The starting design was an antibody Fv directed against a bacterial Pleckstrin homology domain-containing protein from Actinomycetes. All structures and effects on binding described here were computed, not measured.

Target sequence: MALAETTPAALVIRLEGLRRTFGRRRPLTIPWANVQQVYADERVARAYPGARWGVATHFPGVITLGSFRRAGRRTFWDVRDPARAIVVELSGEKYDRLVLEVADPARTLAAIEGARR

Starting design: VH: QVHLVQSGSELKKPGASVKVSCKASGYSFKDNGIKWVRQAPGQGLEWMGWIHDIGDARAYAQGFTGRFVFSLDTSVDTAFLEISSLKTEDTGIYYCATEGGVEDDDDDDDDDEIDVWGRGTLVTVSS VL: QSVLTQPPSASGTPGQSVNISCSGSSSIIGDNFVYWYQQLPGTAPKLLIYRDDKRPSGVPDRFSGSKSDTSASLAISGLRSEDEADYYCATDDTKHSRTLFGGGTKLTVL

Structure prediction before any mutation:
């Protein structure tokens, strides 16, 4: 499950789940200029993520976790319950899209929209 | 740095069981997966399936959905393959291998793939 | 019959080049990454090429990979006697949560 935090300058995403061999993932700090859109869409969250990029897991109906590539786009997923997922569309970042399960999608989207203004 | 150490050779009779172990160092099975590959004598590589800690997820290739059971003990980073009701056609080398992929960090174009194989465990089933 | 098709054998002389092919459907080869493994006699497979055309550290640049929508190719230039081995293509078929191996190609260096 991911935690989305806002600052005046950036969207900060703290990722849990996929662990690397000796460490934990660092938070993603994304300047607001690079955030194109944030929304909830369960159908996107259930979709086939593309080919695995690195240490990643996709088991339909159970979990999608890690980095994937499809149609020239690189995406990061942390989803067990697609109904609780948000989608973050990005530009100028390593990932073109984040698909992230959060505790409360509606509250998270409202906070992000408020901070973008 | 990543090593997979497999248990030693096994000589079994038909109808017996065997449990092959695969211990990791430099690679944690917590939040990661491992795959199993069989190679019968003189034959090619045959994917048997994989197991992941997250979601308690498993997949078995067709032909391996019955007598073959994967398990993990993440407290000691050890994966297991158990084969029950052994048959002579189960004779072969059983490899464990990392799930694949590269470590996902900030420099993805220069990252090496994590693809490490155990040396294999020979299981011989004969009367 | 294997979903990924390789020639059962290939041969070359020291210093020459050889290509080993791997054929499959667009939904398998085109949609997924292709990997190549070398298996020396009596040893475990070793990764030569990952994600279609990338070499891990320690693999000489005389090994290279390429891919089209329905086929992949492993090219070995400057053949050496130590290249005599079995070579397997593989795909990480993410959509079906499986790994597929080709039938393997035995390379002989004469």
């Amino acid at each position: 499950m991911a935690l989305a935090e806002t600052t005046p300058a950036a969207l900060v995403i703290r990722l849990e789940g996929l662990r690397r061999t000796f460490g934990r993932r660092r938070p993603l700090t994304i300047p607001w200029a690079n955030v194109q859109q944030v929304y909830a869409d369960e159908r996107v969250a259930r979709a086939y993520p593309g080919a695995r990029w690195g240490v990643a897991t996709h088991f339909p109906g159970v979990i999608t976790l890690g980095s994937f590539r499809r149609a020239g786009r690189r995406t990061f997923w942390d989803v067990r319950d697609p109904a609780r997922a948000i989608v973050v569309e990005l530009s100028g970042e390593k990932y073109d899209r984040l698909v992230l399960e959060v505790a409360d999608p509606a509250r998270t989207l409202a906070a992000i929209e408020g901070a973008r203004r | 740095q990543v090593h997979l150490v497999q248990s030693g050779s096994e000589l079994k009779k038909p109808g017996a069981s065997v449990k092959v172990s695969c211990k990791a160092s430099g690679y944690s099975f917590k939040d990661n997966g491992i795959k199993w590959v069989r190679q019968a004598p003189g034959q090619g590589l045959e994917w048997m399936g994989w197991i992941h800690d997250i979601g308690d997820a498993r997949a078995y290739a067709q032909g391996f959905t019955g007598r073959f059971v994967f398990s993990l003990d993440t407290s000691v980073d050890t994966a297991f393959l158990e084969i029950s009701s052994l048959k002579t056609e189960d004779t072969g080398i059983y490899y464990c291998a990392t799930e694949g992929g590269v470590e996902d960090d900030d420099d993805d174009d220069d990252d090496d793939e994590i693809d490490v194989w155990g040396r294999g465990t020979l299981v011989t089933v004969s009367s | 019959q294997s979903v990924l098709t390789q020639p059962p054998s290939a041969s070359g002389t020291p210093g020459q080049s050889v290509n080993i092919s791997c054929s499959g459907s667009s939904s398998i080869i085109g949609d997924n990454f292709v990997y190549w493994y070398q298996q020396l006699p009596g040893t475990a497979p070793k990764l030569l090429i990952y994600r279609d055309d990338k070499r891990p550290s320690g693999v000489p640049d005389r090994f290279s990979g390429s891919k089209s929508d329905t086929s992949a190719s492993l090219a070995i230039s400057g053949l050496r006697s130590e290249d005599e081995a079995d070579y397997y293509c593989a795909t990480d078929d993410t959509k079906h949560s499986r790994t597929l191996f080709g039938g393997g190609t035995k390379l002989t260096v004469l």

Numbering runs sequentially along each chain. Binder residues are marked heavy or light, and all others belong to the target.

In the starting model, heavy E99 and light D92 formed salt bridges with target R52, while light T94 hydrogen-bonded to its backbone. Light F33 and light R51 lay against target W53, and light K95 against Y48. The heavy CDR2 loop covered target T57, F59 and I63, and the acidic heavy CDR3 reached target R20, R26, V55 and K94.

## Round 1

Two substitutions, heavy I to L at position 54 and light R to V at position 51, made predicted affinity far lower. The original side chains had rested on target I63 and W53, respectively. The variant could not be placed reliably, and the loss could not be assigned to either change.

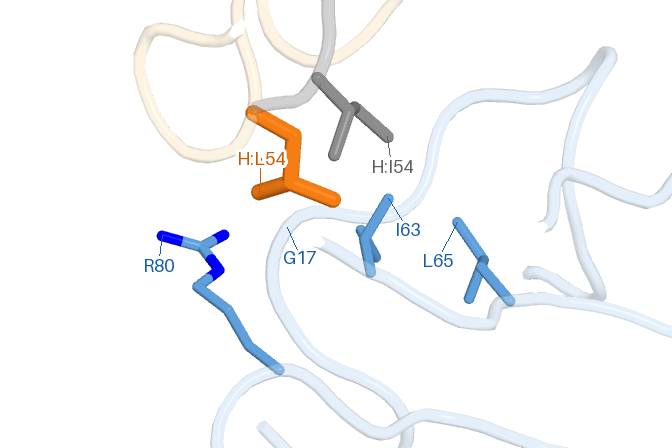
Heavy I to L at position 54, with the old side chain gray, the new one orange, and target G17, I63, L65 and R80 blue. Only one of the repeated predictions is pictured each time, with dashes for its possible hydrogen bonds; the text follows the consensus of the predictions, so the two can differ.

## Round 2

Predicted affinity was essentially unchanged by heavy V to N at position 102. Valine had shared a main-chain hydrogen bond with target V55, whereas asparagine only grazed G54 and V55. That bond therefore appeared dispensable, although the substitution was not kept.

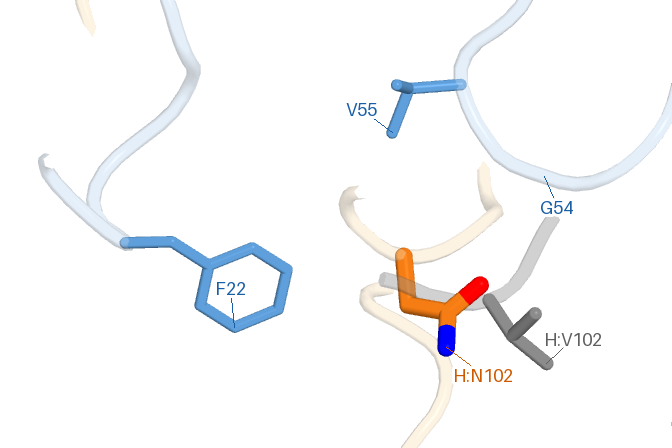
Heavy V to N at position 102, near target F22, G54 and V55.

## Round 3

Heavy G to K at position 100 lowered predicted affinity. The glycine had lightly touched target R52, G54 and V55, and the variant had no dependable pose. A long, positive side chain may be unwelcome so close to the target's arginine.

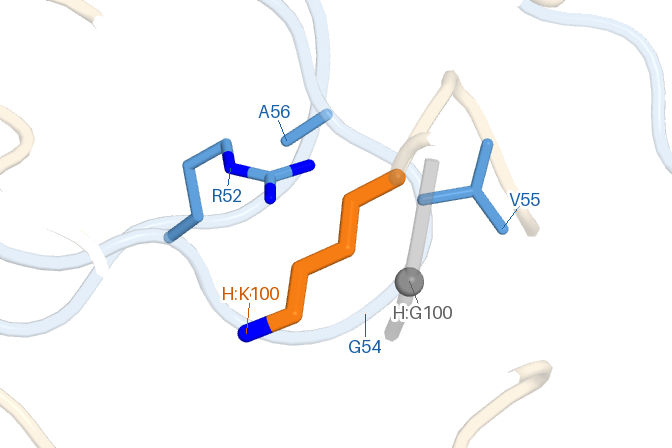
Heavy G to K at position 100, overlaid on the earlier pose with target R52, G54, V55 and A56.

## Round 4

With heavy Y to E at position 27, heavy H to M at position 52 and light R to K at position 51, predicted affinity was lower. Previously, heavy Y27 had brushed target T21, heavy H52 had hydrogen-bonded to T57, and light R51 had leaned on W53. Methionine cannot reproduce histidine's side-chain hydrogen bonding, but three changes and an uncertain pose left the cause open.

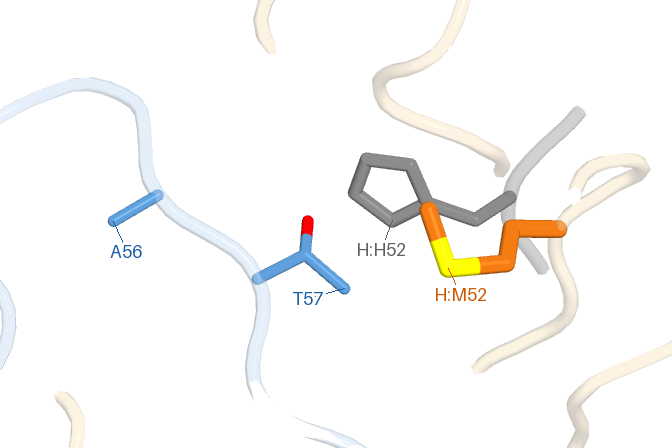
Heavy H to M at position 52, beside target A56 and T57.

## Round 5

Light T to I at position 94 gave much lower predicted affinity. Threonine had nestled among target Y48, R52, H58 and F68 and bonded to the R52 backbone. Isoleucine is also branched, but is larger and lacks a hydroxyl. Either difference could have mattered, as no trustworthy pose emerged to separate them.

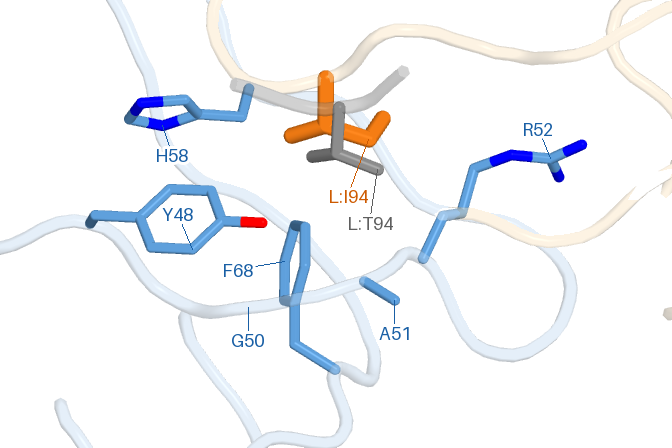
Light T to I at position 94, among target Y48, R52, H58 and F68.

## Round 6

Pairing heavy D to N at position 31 with heavy E to D at position 103 lowered predicted affinity. Heavy position 31 remained marginal, near target L18 and R19, while the shorter heavy D103 lost the glutamate's contact with R20. Heavy V102 also lost its bond to target V55, and heavy D104 its links to K94 and Y95, suggesting a wider disturbance of the loop.

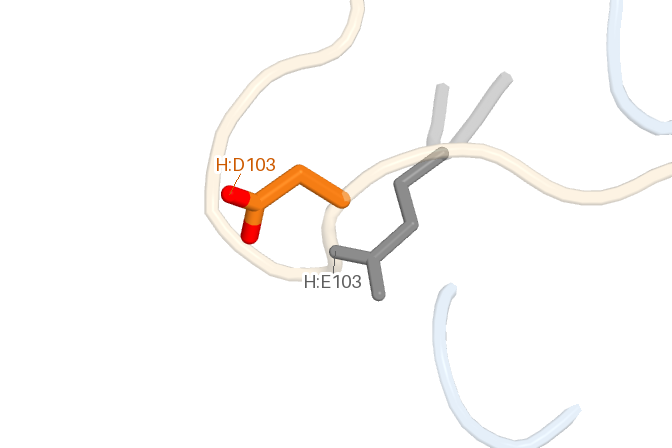
Heavy E to D at position 103, with the old binder superimposed on the new pose.

## Round 7

Heavy V to S at position 102 and heavy E to W at position 103 together left predicted affinity lower. The replaced residues had supplied the backbone bond to target V55 and packing against R20. Trading an acid for a bulky ring near an arginine may have been unfavorable, but the model was too uncertain to show it.

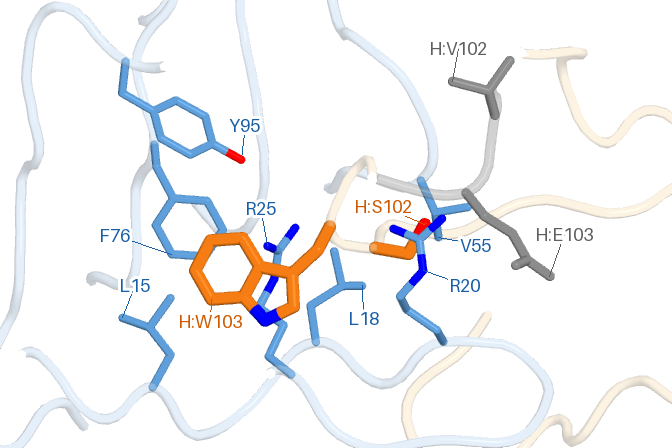
Heavy V to S at position 102 and E to W at position 103, overlaid on the earlier pose with target L18, R20, R25 and V55.

## Round 8

Combining heavy G to V at position 100, heavy D to E at position 105 and light D to P at position 92 left predicted affinity about the same. Heavy V100 took over the backbone bond to target V55 from heavy V102, and heavy E99 gained packing there. Meanwhile, heavy E105 lost hold of target K94, heavy D104 lost its bond to Y95, and light P92 touched R52 without a salt bridge. Gains and losses may have cancelled, and the starting design remained the running best.

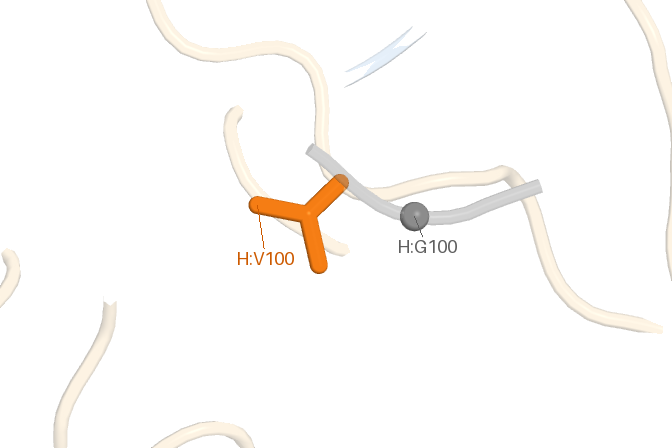
Heavy G to V at position 100, with no target residue near enough to draw.

## Round 9

Heavy A to M at position 57, heavy G to P at position 101 and light K to R at position 95 produced higher predicted affinity. Methionine kept alanine's contact with target F59 and extended to V62, as suits a longer nonpolar side chain. Proline settled against target G54, which glycine had only skimmed, and may have stiffened the loop. Light R95 stayed on target Y48.

Elsewhere, heavy D105 gained packing against target R26 and light S97 against F59, and light T94 bonded to the G50 backbone. Heavy V102 lost its bond to target V55, and heavy D104 its links to K94 and Y95. No substitution could be credited alone, and all three entered the running best.

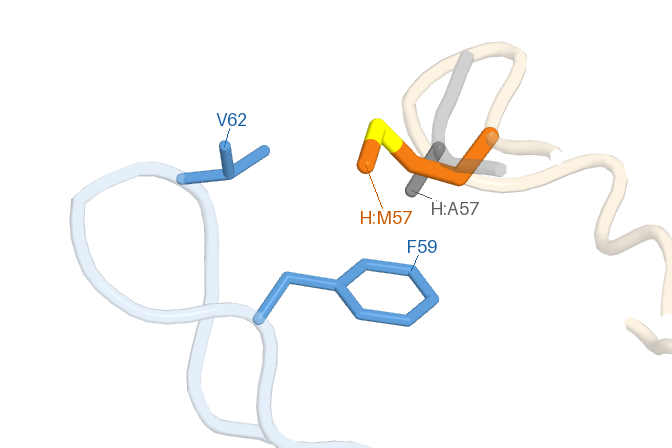
Heavy A to M at position 57, with target F59 and V62.

## Round 10

After heavy D to E at position 104, light T to S at position 94 and light R to L at position 95, predicted affinity was far lower. Heavy position 104 had no stable contact in either form, and light L95 still met target Y48. Light S94 retained Y48 and the R52 backbone bond, but lost the G50 bond and packing against G50, R52 and H58. Heavy D105 also left target R26. The missing threonine methyl group is a plausible cause, though it was not tested alone.

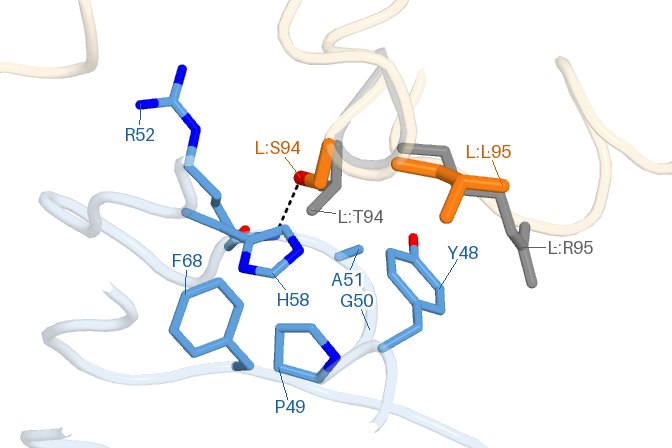
Light T to S at position 94 and R to L at position 95, with target Y48, G50, R52 and H58.

## Round 11

Heavy E to H at position 113, light D to F at position 31 and light R to I at position 51 sharply lowered predicted affinity. Heavy E113 had been in slight contact with target G54, and light D31 with Y48 and A51, while light R51 had packed against W53. Three charged side chains were replaced at once, and no reliable pose showed which mattered.

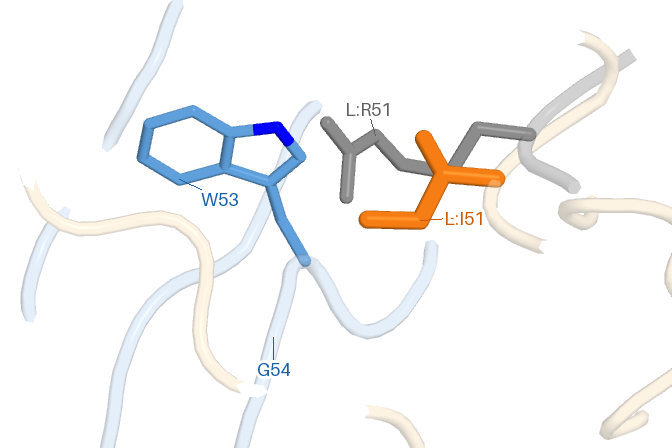
Light R to I at position 51, near target W53 and G54.

## Round 12

For light T to Y at position 94, predicted affinity was much lower. Threonine had fitted against target Y48, G50, R52 and H58, bonding to the G50 and R52 backbones. The aromatic ring was probably too large for this niche, although the variant's placement was unresolved.

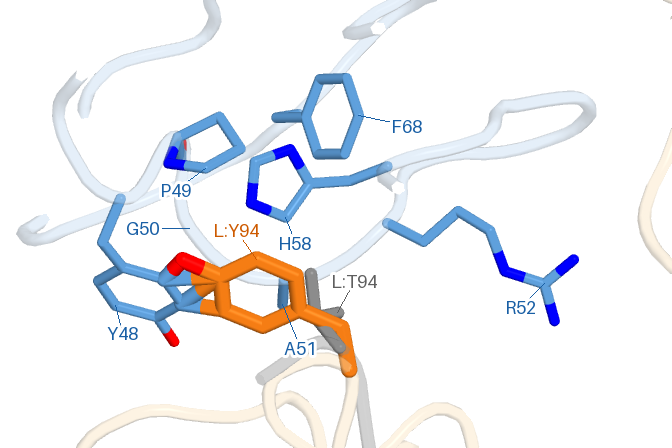
Light T to Y at position 94, among target Y48, G50, R52 and H58.

## Round 13

Changing heavy K to W at position 30 drove predicted affinity far lower. Lysine had rested on target R19, whereas tryptophan lay against L18 and R20 in a shifted pose. Heavy I54 gained contact with target L18, and light K67 moved away from the like-charged R69, but heavy E99 lost its salt bridge to R52 and heavy D105 its packing on R26. The new contacts apparently came at the expense of more valuable ones.

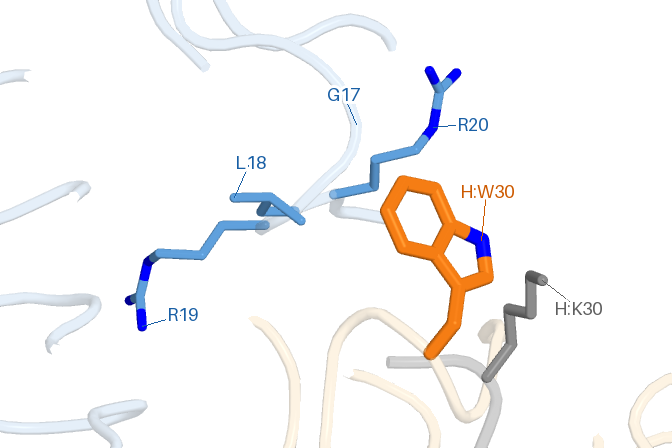
Heavy K to W at position 30, with target G17, L18, R19 and R20.

## Round 14

Heavy D to E at position 112 yielded higher predicted affinity and was carried forward. The charge was preserved and the side chain lengthened, but neither residue touched the target consistently. The only contact change was that heavy D31 no longer packed against target R19, so the contacts did not explain the gain.

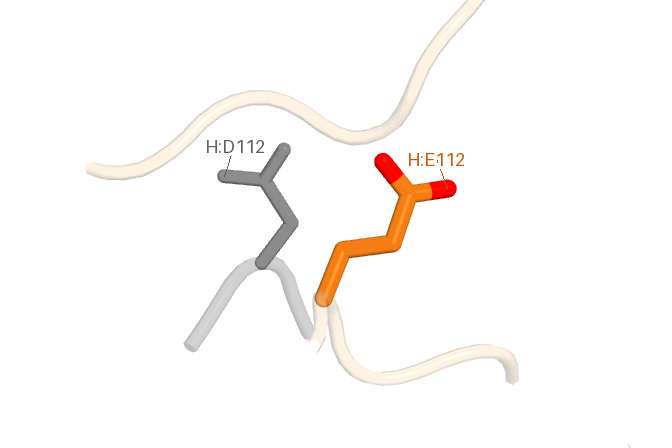
Heavy D to E at position 112, with no target residue within drawing range.

## Round 15

Light R to E at position 51 resulted in far lower predicted affinity. Glutamate still lay against target W53 and even hydrogen-bonded to it, but the binder shifted and heavy E113 lost its bond to the G54 backbone. Reversing this charge in an already acidic binding site may have upset the arrangement of the loops.

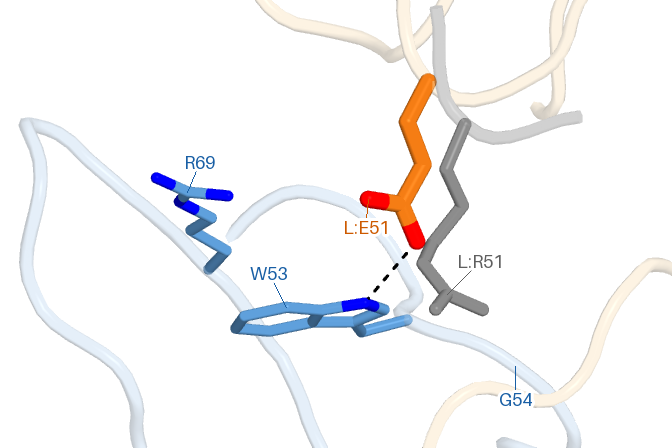
Light R to E at position 51, with target W53, G54 and R69.

## Round 16

With light R to Q at position 51, predicted affinity was much lower. Glutamine scarcely reached target W53, and light F33 also lost its packing on that ring. Light D31 gained a backbone hydrogen bond to target Y48, while light K54 approached the similarly charged R69. Arginine's long reach and flat, positive tip probably suit the tryptophan, consistent with the losses in every variant that replaced it.

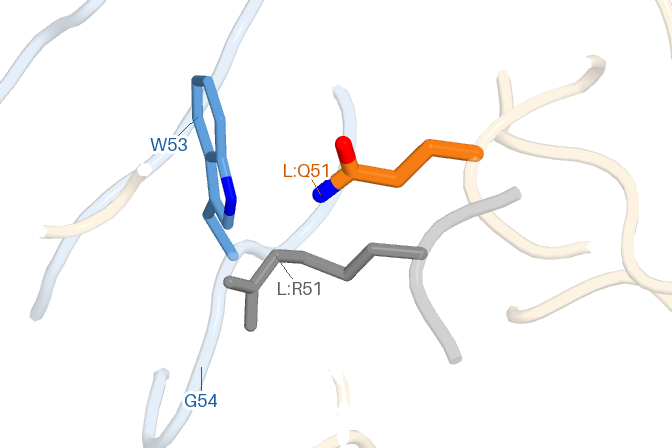
Light R to Q at position 51, beside target W53 and G54.

## Round 17

Heavy E to R at position 103, together with light R to K at position 95, gave higher predicted affinity. Heavy E103 had by then no persistent partner, whereas arginine lay against target F22, possibly through attraction between a cation and an aromatic ring. The restored light K95 remained on target Y48. Heavy P101 gained packing on target G54 and light T94 on A51, while heavy M57 lost V62, light D92 its packing on R52, and light T94 its G50 bond. Both substitutions were kept, with their separate contributions unknown.

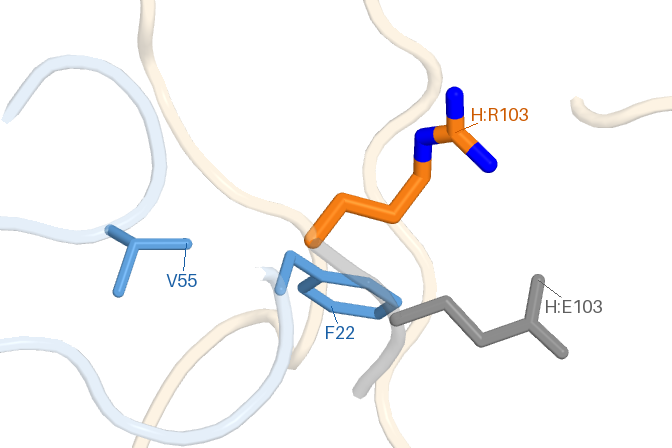
Heavy E to R at position 103, near target F22 and V55, with the old binder superimposed on the new pose.

## The final design

The round 17 design was the best overall: VH: QVHLVQSGSELKKPGASVKVSCKASGYSFKDNGIKWVRQAPGQGLEWMGWIHDIGDMRAYAQGFTGRFVFSLDTSVDTAFLEISSLKTEDTGIYYCATEGPVRDDDDDDDDEEIDVWGRGTLVTVSS VL: QSVLTQPPSASGTPGQSVNISCSGSSSIIGDNFVYWYQQLPGTAPKLLIYRDDKRPSGVPDRFSGSKSDTSASLAISGLRSEDEADYYCATDDTKHSRTLFGGGTKLTVL

It differed from the start by heavy M57, P101, R103 and E112, the light chain having returned to its original sequence. Its predicted affinity was far higher than that of the starting design, and its interface was modelled with moderate confidence.

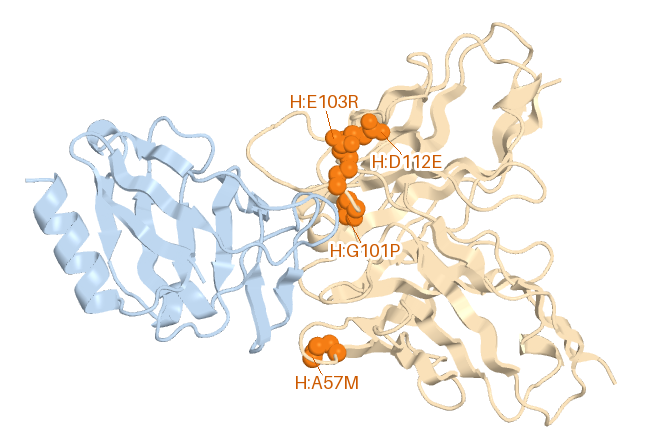
The final complex, with the target pale blue, the binder pale orange and side chains that differ from the start as orange spheres.

## What the predictions favored

The clearest preferences lay around target Y48 to W53. Light position 94 favored threonine, which combined a snug fit with a hydrogen bond to the R52 backbone. Light position 51 favored arginine against target W53, alongside the aromatic light F33. Heavy E99 and light D92 supplied acids for target R52, although one variant lost the light-chain salt bridge without a net cost. Lysine and arginine both served at light position 95, against target Y48.

In the heavy chain, W50, H52, I54 and M57 surrounded target F59 with rings and nonpolar side chains. Heavy P101 covered target G54 and V55, and heavy positions 102 to 104 met F22. Heavy M57, P101 and R103 were each favored only as part of a combination, and heavy E112 for no visible reason. Acids matched the basic rim of the site, with heavy D105, D107 and D109 pairing with target R25, R26, R74 and K94, and light D52 with target R69.

The predictions argued against enlarging light T94, replacing light R51, or placing lysine at heavy position 100. They also disfavored tryptophan at heavy position 30, where added packing came with a shifted pose and a lost salt bridge to target R52.